# Designing a nanobody against a heavy metal-responsive regulator

The target is a heavy metal-responsive transcriptional regulator from Actinomycetota.

Target sequence: MLIGQLAERAGVNPKTIRYYEEIGILAAPERTHAGYRVYDESNVELVTFVKAAQRLGLRLDEIKEILAFRERGEQPCAYVRDVLRREVGEIDDRIAELQRLRDELSALDRLADAEPGPGDGDSGPCPLIGHARESPRTARTP

Starting nanobody, numbered sequentially along the chain: EVQLVESGGGVVQPGGSLRLSCVASRISVGFSSMAWYRQTPGNQRDWLATINFFGFLNYADSVKGRFTVSRDNAKNTVYLQMNSLRPEDTALYYCRDLWLNYWGQGTLVTVSS

Predicted starting complex, target first:
Amino acid sequence: MLIGQLAERAGVNPKTIRYYEEIGILAAPERTHAGYRVYDESNVELVTFVKAAQRLGLRLDEIKEILAFRERGEQPCAYVRDVLRREVGEIDDRIAELQRLRDELSALDRLADAEPGPGDGDSGPCPLIGHARESPRTARTP
Amino acid sequence: EVQLVESGGGVVQPGGSLRLSCVASRISVGFSSMAWYRQTPGNQRDWLATINFFGFLNYADSVKGRFTVSRDNAKNTVYLQMNSLRPEDTALYYCRDLWLNYWGQGTLVTVSS
Repeated sequence: MLIGQLAERAGVNPKTIRYYEEIGILAAPERTHAGYRVYDESNVELVTFVKAAQRLGLRLDEIKEILAFRERGEQPCAYVRDVLRREVGEIDDRIAELQRLRDELSALDRLADAEPGPGDGDSGPCPLIGHARESPRTARTP
Repeated sequence: EVQLVESGGGVVQPGGSLRLSCVASRISVGFSSMAWYRQTPGNQRDWLATINFFGFLNYADSVKGRFTVSRDNAKNTVYLQMNSLRPEDTALYYCRDLWLNYWGQGTLVTVSS
């Protein structure tokens, strides 16, 4: 298949494929007699592998290390486990940060409820929109 | 040496179902991309389905909605569930490891009217 078909099958643009070739993730492709780049199903798999790995948070240098195992005829089991543990740890850190933010917003919301309001004529001020005047509230779940 | 052994082929009527199995040795299916192909006499092998290194699935248009690829890492096995079979699905079916580029020997599926 040609580069346009590879790009369509892998869900990338042809520029992404050329970039992967430049940085050494893809090997130089075979060519037709007329000089066009020729790709096969293993190229589709490799491009989709790289795209999927990037979506999971792997860096291109980590992806290159994984692919180096493939070039040596090896599976990268221990290396991949180490990279995934790092990614999970980073996700856990983000969850903790988001939980802290949620707790700060909840405390701010409780402070707004305790704040002296203008009374009930205007009803339910919204402290995030206008202090002591505007009311509705509270965070909403999904 | 890496071996891939397909099984589950046989004769089935149109509209029937079969599940093919591919048992791997000396390679972990959980750290590979695994694919299914088929071949009719006089033709090239046609790609059907892939379960990639990270578990994402992809299908050829000709089998989408009828075939499902899956894997069981504990049994080191990849499956192809084939539903709504048609006479044109008659072929020799191959499992392939895309990581180290090994092929199975194939299992014959015949859909006879």

Every structure and binding outcome here comes from prediction rather than measurement.

## 1. Phe54→Pro/Leu100→Gln

Problem: Relative to the starting nanobody, our first incumbent, would Phe54→Pro/Leu100→Gln be expected to raise or lower binding?

Solution: Lower it sharply, most likely. In the incumbent, Phe54 of CDR2 rests against the target's Phe49, Ala52, Ala53 and Leu56, while Leu100 of CDR3 touches its Gly73. The mutant cannot be placed reliably. Proline may cover that hydrophobic patch poorly and distort the loop, but glutamine could share the blame.

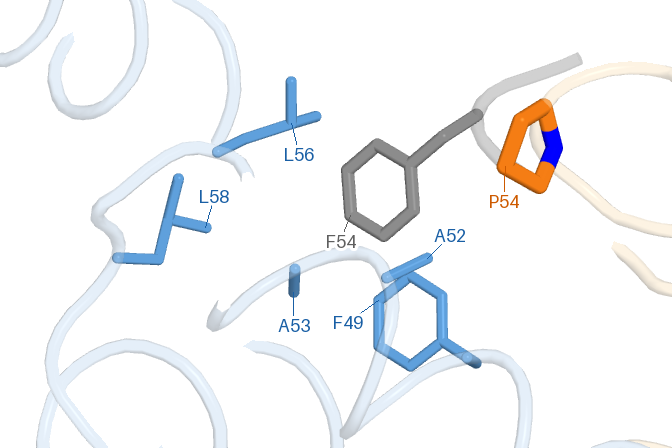
Phe54→Pro beside the target's Phe49, Ala52, Ala53, Leu56 and Leu58, with the old side chain gray, the new one orange and target residues blue. In every panel, a dashed line is a polar contact in that particular model; the text goes by what most predictions agree on, which may be fewer bonds.

## 2. Phe31→Lys

Problem: Should I expect Phe31→Lys to leave binding intact, or change it?

Solution: Expect a large change for the worse. Phe31 in CDR1 lies against the target's Cys77, Val80 and Arg81, and its backbone hydrogen-bonds to Gln75. With lysine, no dependable binding geometry emerges. A positive charge plausibly sits badly on a nonpolar surface bordered by arginine.

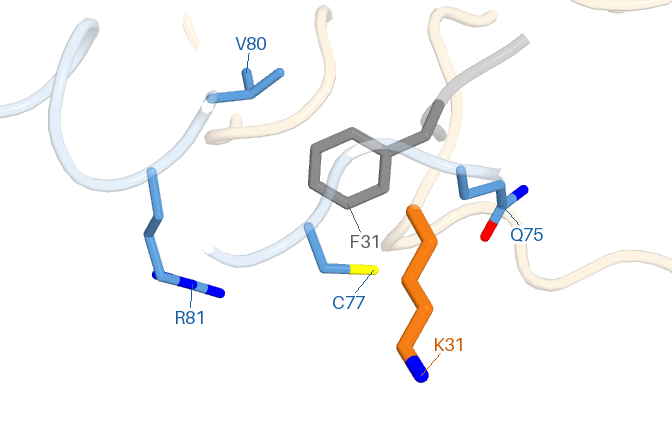
Phe31→Lys near the target's Gln75, Cys77, Val80 and Arg81.

## 3. Leu98→Gln/Trp99→Phe

Problem: Would Leu98→Gln/Trp99→Phe tighten or loosen the predicted grip?

Solution: Loosen it greatly. In CDR3, Leu98 meets the target's Glu45, and Trp99 nestles among its Phe49, Ile66, Leu67, Arg70 and Pro76. Tryptophan also hydrogen-bonds to the backbone of target Glu74, which a phenylalanine ring cannot do. That may matter, but the mutant's placement is uncertain and neither mutation is tested alone.

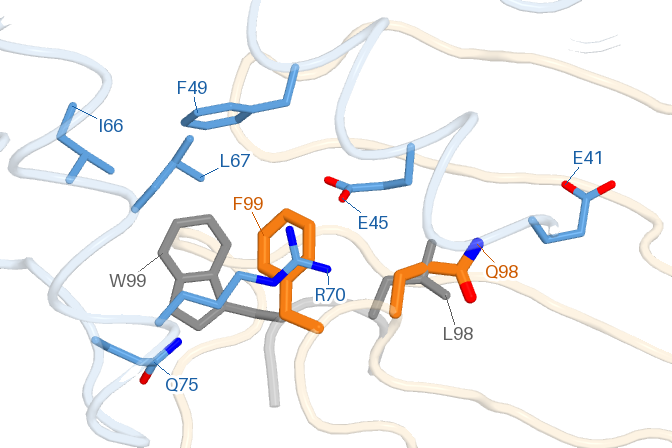
Leu98→Gln/Trp99→Phe laid onto the incumbent's pose, near the target's Glu45, Phe49, Ile66 and Arg70.

## 4. Ser28→Phe/Ser33→Asn

Problem: If Ser28→Phe/Ser33→Asn were made, would you call the result a stronger or weaker binder?

Solution: Weaker, by prediction. Both serines belong to CDR1: Ser28 hydrogen-bonds through its backbone to the target's Gln75, and Ser33 bonds to its Glu45. Either larger replacement might disturb these contacts, though the model offers no trustworthy pose to check.

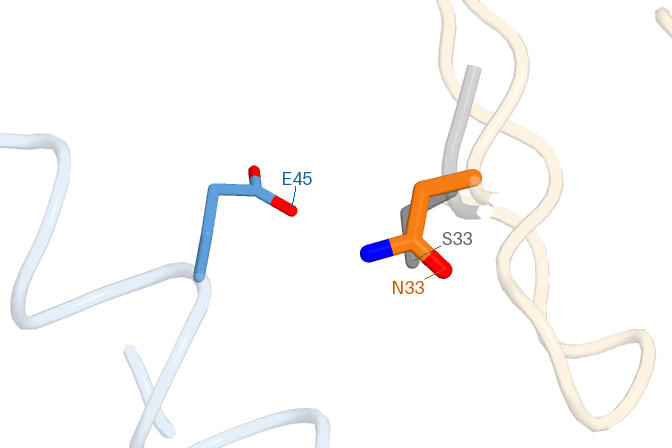
Ser33→Asn beside the target's Glu45.

## 5. Ser33→Gly/Trp99→Leu/Leu100→Arg

Problem: How should Ser33→Gly/Trp99→Leu/Leu100→Arg be ranked against the incumbent?

Solution: Far below it in predicted binding. Glycine removes the hydroxyl facing target Glu45, leucine replaces the broad indole at position 99, and arginine brings charge near target Gly73. Any of these could explain why the mutant finds no convincing position.

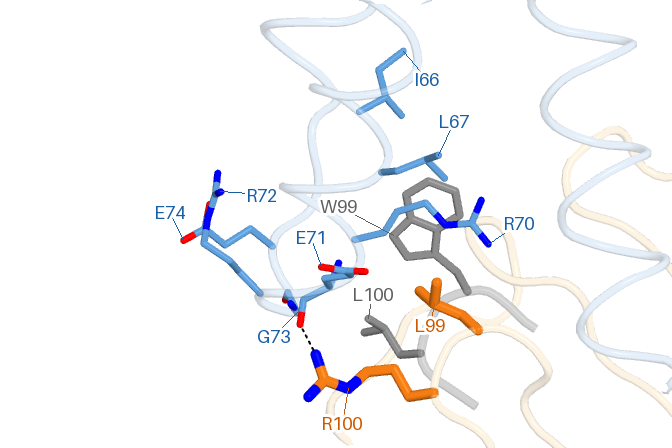
Trp99→Leu/Leu100→Arg near the target's Ile66, Leu67, Arg70, Gly73 and Glu74.

## 6. Asn52→Leu

Problem: Would Asn52→Leu be expected to raise or lower binding?

Solution: Raise it, most likely. Asn52 in CDR2 only grazes the target's Thr48 and Ala52, whereas leucine settles against Thr48. Shedding a polar amide with no hydrogen bond to the target may help as much as the new packing. This mutant becomes the incumbent.

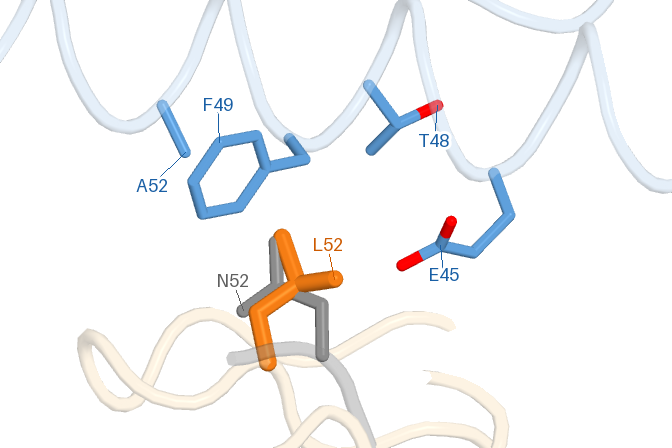
Asn52→Leu near the target's Glu45, Thr48, Phe49 and Ala52.

## 7. Ser28→Gly/Leu100→Ile

Problem: Should I expect Ser28→Gly/Leu100→Ile to leave binding intact, or change it?

Solution: Expect it to become much worse. Glycine could loosen the backbone that bonds to target Gln75, and isoleucine's branching could alter the fit at target Gly73. With no reliable pose, the contacts cannot explain so large a loss.

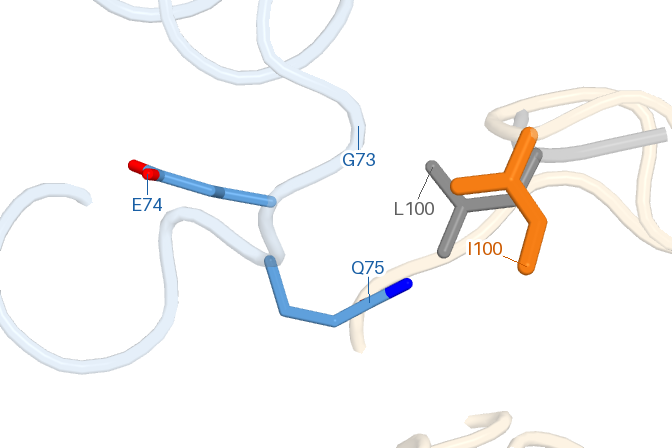
Leu100→Ile beside the target's Gly73, Glu74 and Gln75.

## 8. Leu52→Gly/Leu98→Phe

Problem: Would Leu52→Gly/Leu98→Phe tighten or loosen the grip?

Solution: Tighten it, the model predicts. Gly52 gives up the packing on target Thr48 and merely brushes Glu45. Phe98 spreads across the target's Glu41, Ser42 and Glu45, where leucine packs only on Glu45. Elsewhere, binder Arg96 gains a hydrogen bond to Ser42, and binder Phe31 now leans on target Gln75. The ring's wider coverage may help, but credit belongs to the pair, and both carry forward.

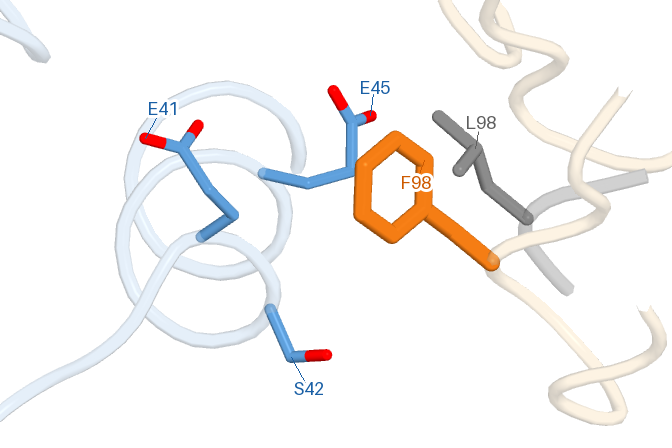
Leu98→Phe against the target's Glu41, Ser42 and Glu45.

## 9. Phe31→Gly

Problem: If Phe31→Gly were made, would you call the result stronger or weaker?

Solution: Neither; predicted binding is comparable to before. Packing on the target's Gln75, Cys77 and Val80 disappears, but the backbone hydrogen bond to Gln75 survives. The ring appears dispensable as long as that bond holds. The incumbent keeps Phe31.

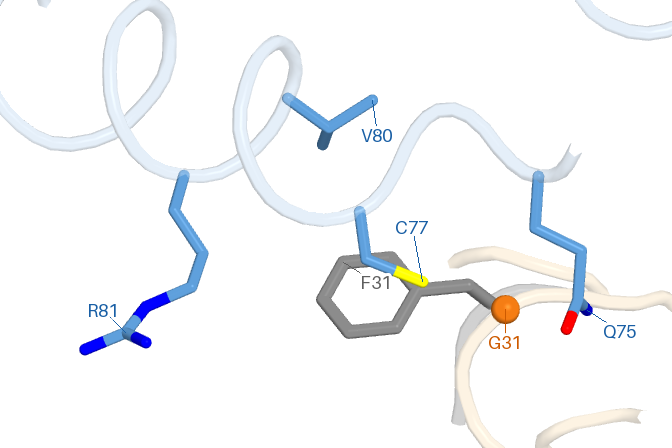
Phe31→Gly near the target's Gln75, Cys77, Val80 and Arg81.

## 10. Phe54→Trp/Phe56→Asn/Asn58→Leu

Problem: How should Phe54→Trp/Phe56→Asn/Asn58→Leu be ranked against the incumbent?

Solution: Above it in predicted binding. Trp54 keeps the old ring's contacts, reaches the target's Leu58, Ile66 and Val80, and hydrogen-bonds to the backbone of its Phe49. Asn56 still touches target Ala52. The binder's own Leu58 rests on target Thr48, where asparagine makes no steady contact, and framework Trp47 picks up contact with target Glu41. Fuller filling of the hydrophobic pocket is a plausible cause, though no mutation is isolated. All three enter the incumbent.

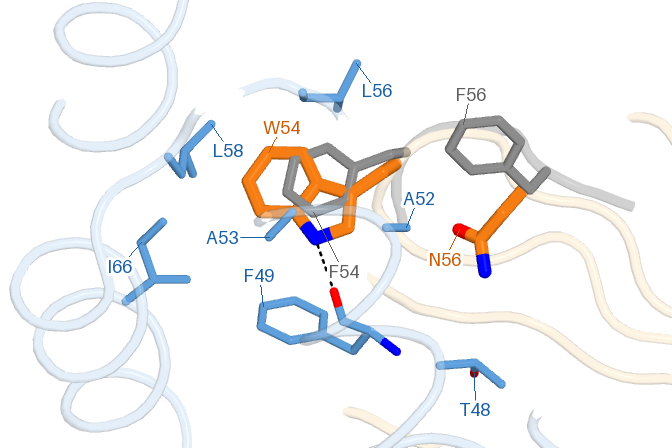
Phe54→Trp/Phe56→Asn near the target's Phe49, Ala52, Ala53, Leu56, Leu58 and Ile66.

## 11. Ser28→Ile

Problem: Would Ser28→Ile be expected to raise or lower binding?

Solution: Neither; it would likely leave binding about unchanged. Both residues hydrogen-bond to target Gln75 through the backbone, so the serine hydroxyl seems unnecessary. The incumbent retains Ser28.

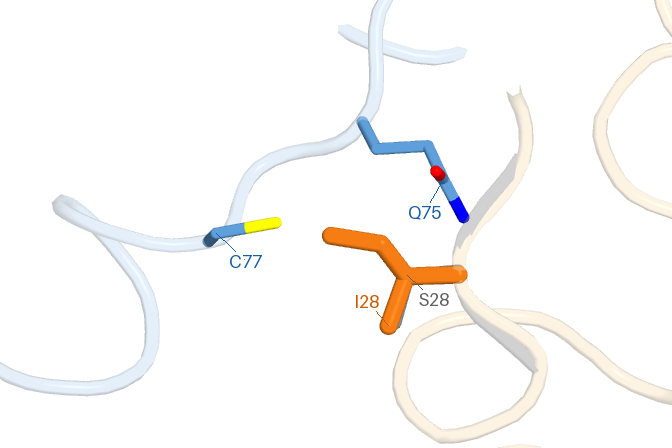
Ser28→Ile near the target's Gln75 and Cys77.

## 12. Ile27→Val/Ser28→Thr/Phe53→Ile

Problem: Should I expect Ile27→Val/Ser28→Thr/Phe53→Ile to leave binding intact, or change it?

Solution: Expect a steep decline. Ile27 and Ser28 engage the target's Gln75, while Phe53 in CDR2 spans its Phe49, Pro76 and Val80. Since position 28 tolerates isoleucine, suspicion falls more on the lost ring or the shortened residue 27. The mutant's pose is too uncertain to decide.

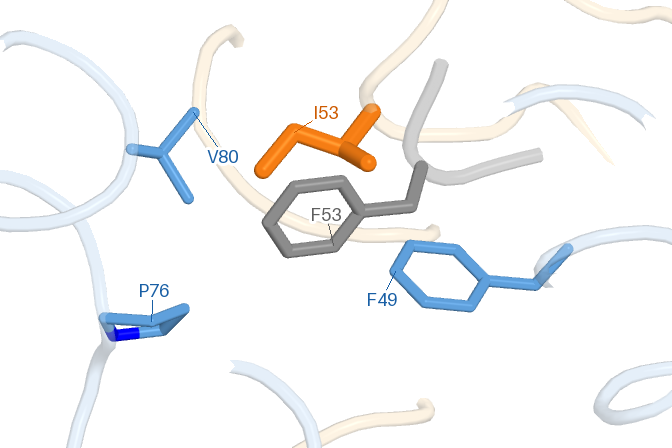
Phe53→Ile near the target's Phe49, Pro76 and Val80.

## 13. Phe98→Ser

Problem: Would Phe98→Ser tighten or loosen the predicted grip?

Solution: Loosen it severely. The incumbent's Phe98 covers the target's Glu41, Ser42 and Glu45, with a backbone hydrogen bond to Arg70. Serine hardly reaches Ser42, and the nanobody adopts a different pose. Bulk here seems to steady the interface, even against polar residues.

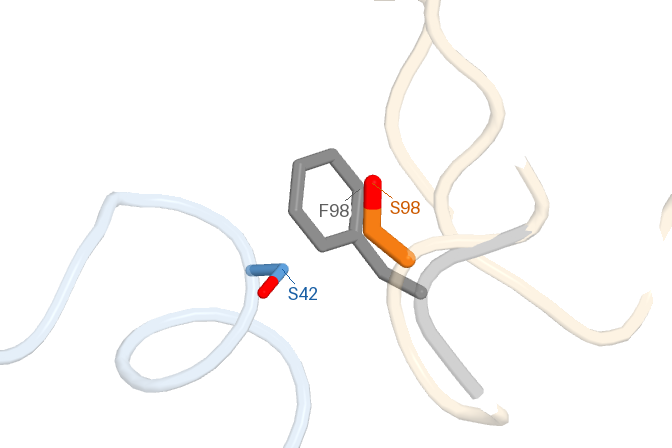
Phe98→Ser near the target's Ser42, with the old binder laid onto the new pose.

## 14. Asn56→Arg

Problem: If Asn56→Arg were made, would you call the result stronger or weaker?

Solution: Weaker, according to the model. Asparagine sits against target Ala52, whereas arginine brings its positive charge close to the target's Lys51 and Arg55. Repulsion probably outweighs the contact that binder Trp99 gains with target Leu67.

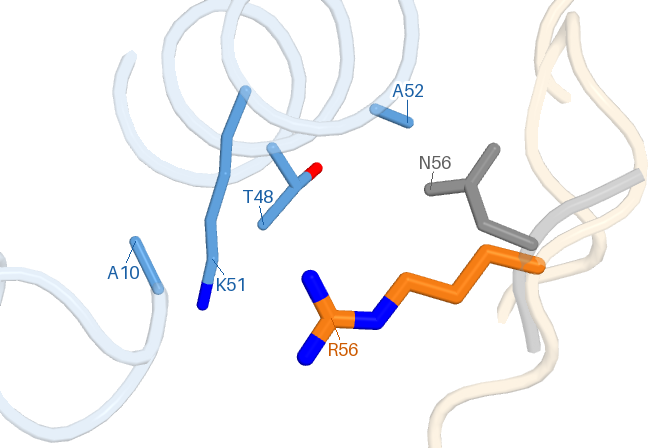
Asn56→Arg near the target's Thr48, Lys51 and Ala52.

## 15. Phe31→Thr

Problem: How should Phe31→Thr be ranked against the incumbent?

Solution: Far below it in predicted binding, with no credible pose. Losing the ring's contacts with the target's Cys77 and Val80 is an insufficient explanation, since glycine is tolerated. Threonine's branched, polar side chain may instead disturb the backbone that bonds to target Gln75.

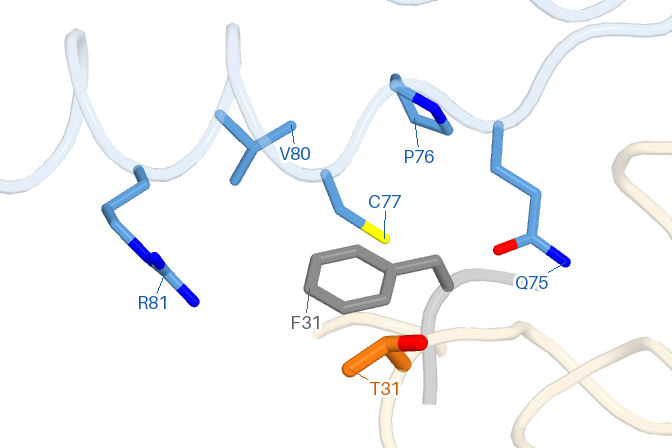
Phe31→Thr near the target's Gln75, Pro76, Cys77, Val80 and Arg81.

## 16. Phe53→Leu

Problem: Would Phe53→Leu be expected to raise or lower binding?

Solution: Lower it greatly, most likely. Leucine holds on to the target's Phe49 but loses Pro76 and Val80. Binder Ser33 lets go of target Glu45, and binder Phe31 stops packing on target Gln75. Binder Arg96 gains a salt bridge to Glu45 but nears the like-charged target Arg70, which binder Phe98 now touches. Hydrophobicity alone seems insufficient without the ring's reach and shape.

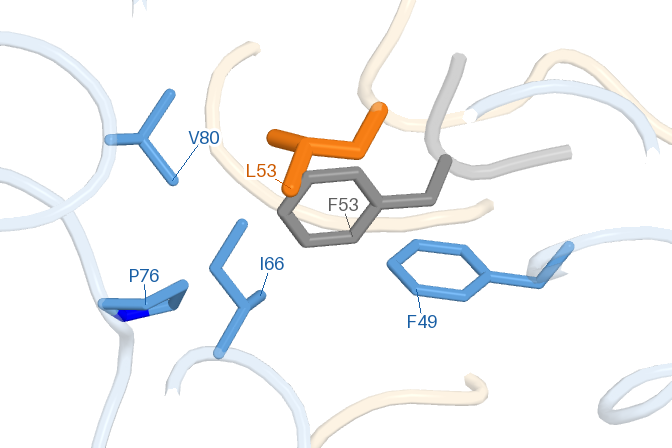
Phe53→Leu near the target's Phe49, Ile66, Pro76 and Val80.

## 17. Leu100→Asp

Problem: Should I expect Leu100→Asp to leave binding intact, or change it?

Solution: Expect a change for the worse. Aspartate scarcely meets target Gly73, where leucine packs. The binder's Trp54 and Phe98 also lose touch with the target's Val80 and Ser42, respectively. A short, charged side chain probably makes a poor cover for this loop, especially beside target Glu74.

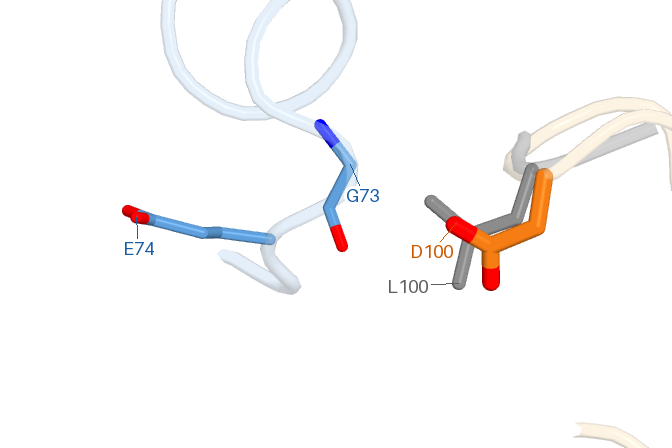
Leu100→Asp beside the target's Gly73 and Glu74.

## 18. Phe31→Ala/Phe53→Ser/Leu58→Tyr

Problem: Would Phe31→Ala/Phe53→Ser/Leu58→Tyr tighten or loosen the predicted grip?

Solution: Loosen it drastically, leaving no settled pose. Both rings bordering target Val80 vanish, and a larger side chain replaces the leucine on target Thr48. The loss of Phe53 is a likely contributor, given the result with leucine there, but the other mutations may add to it.

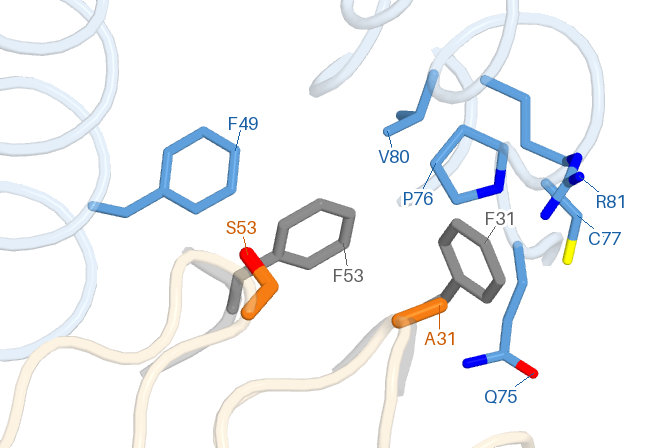
Phe31→Ala/Phe53→Ser laid onto the incumbent's pose, near the target's Phe49, Pro76, Cys77 and Val80.

## What the target wants

The best design is mutant 10, carrying Asn52→Gly/Phe54→Trp/Phe56→Asn/Asn58→Leu/Leu98→Phe. It is predicted to bind far better than the starting nanobody, and its interface is modelled with confidence.

Final sequence: EVQLVESGGGVVQPGGSLRLSCVASRISVGFSSMAWYRQTPGNQRDWLATIGFWGNLLYADSVKGRFTVSRDNAKNTVYLQMNSLRPEDTALYYCRDFWLNYWGQGTLVTVSS

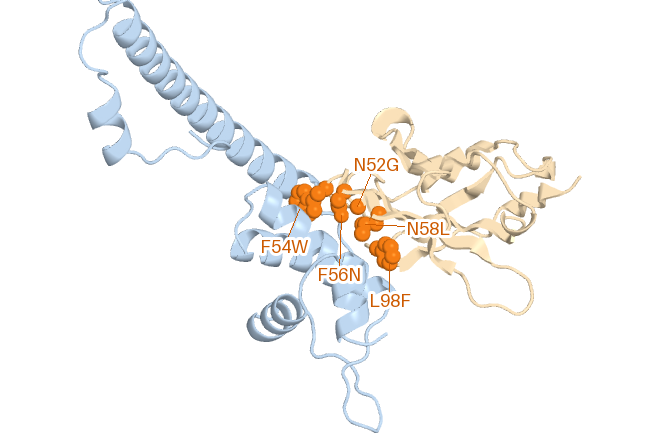
The whole final complex, with the target pale blue, the binder pale orange and side chains that differ from the start as orange spheres.

The predictions favor an aromatic core, with binder Phe53, Trp54 and Trp99 gathered around the target's Phe49 and binder Phe98 covering its Glu41, Ser42 and Glu45. Single mutations support the rings at 53 and 98, while the evidence for both tryptophans comes from contacts and combined mutations.

Around that core, the favored binder has leucines at 58 and 100, a neutral residue at 56, and glycine at 52 alongside Phe98. Ser33 and Arg96 hydrogen-bond to the target's Glu45 and Ser42. CDR1 holds target Gln75 largely through its backbone, accepting serine or isoleucine at 28 and phenylalanine or glycine at 31.

The predictions argue against shrinking the core rings, placing lysine or threonine at 31 or aspartate at 100, and bringing positive charge at 56 toward the target's Lys51 and Arg55.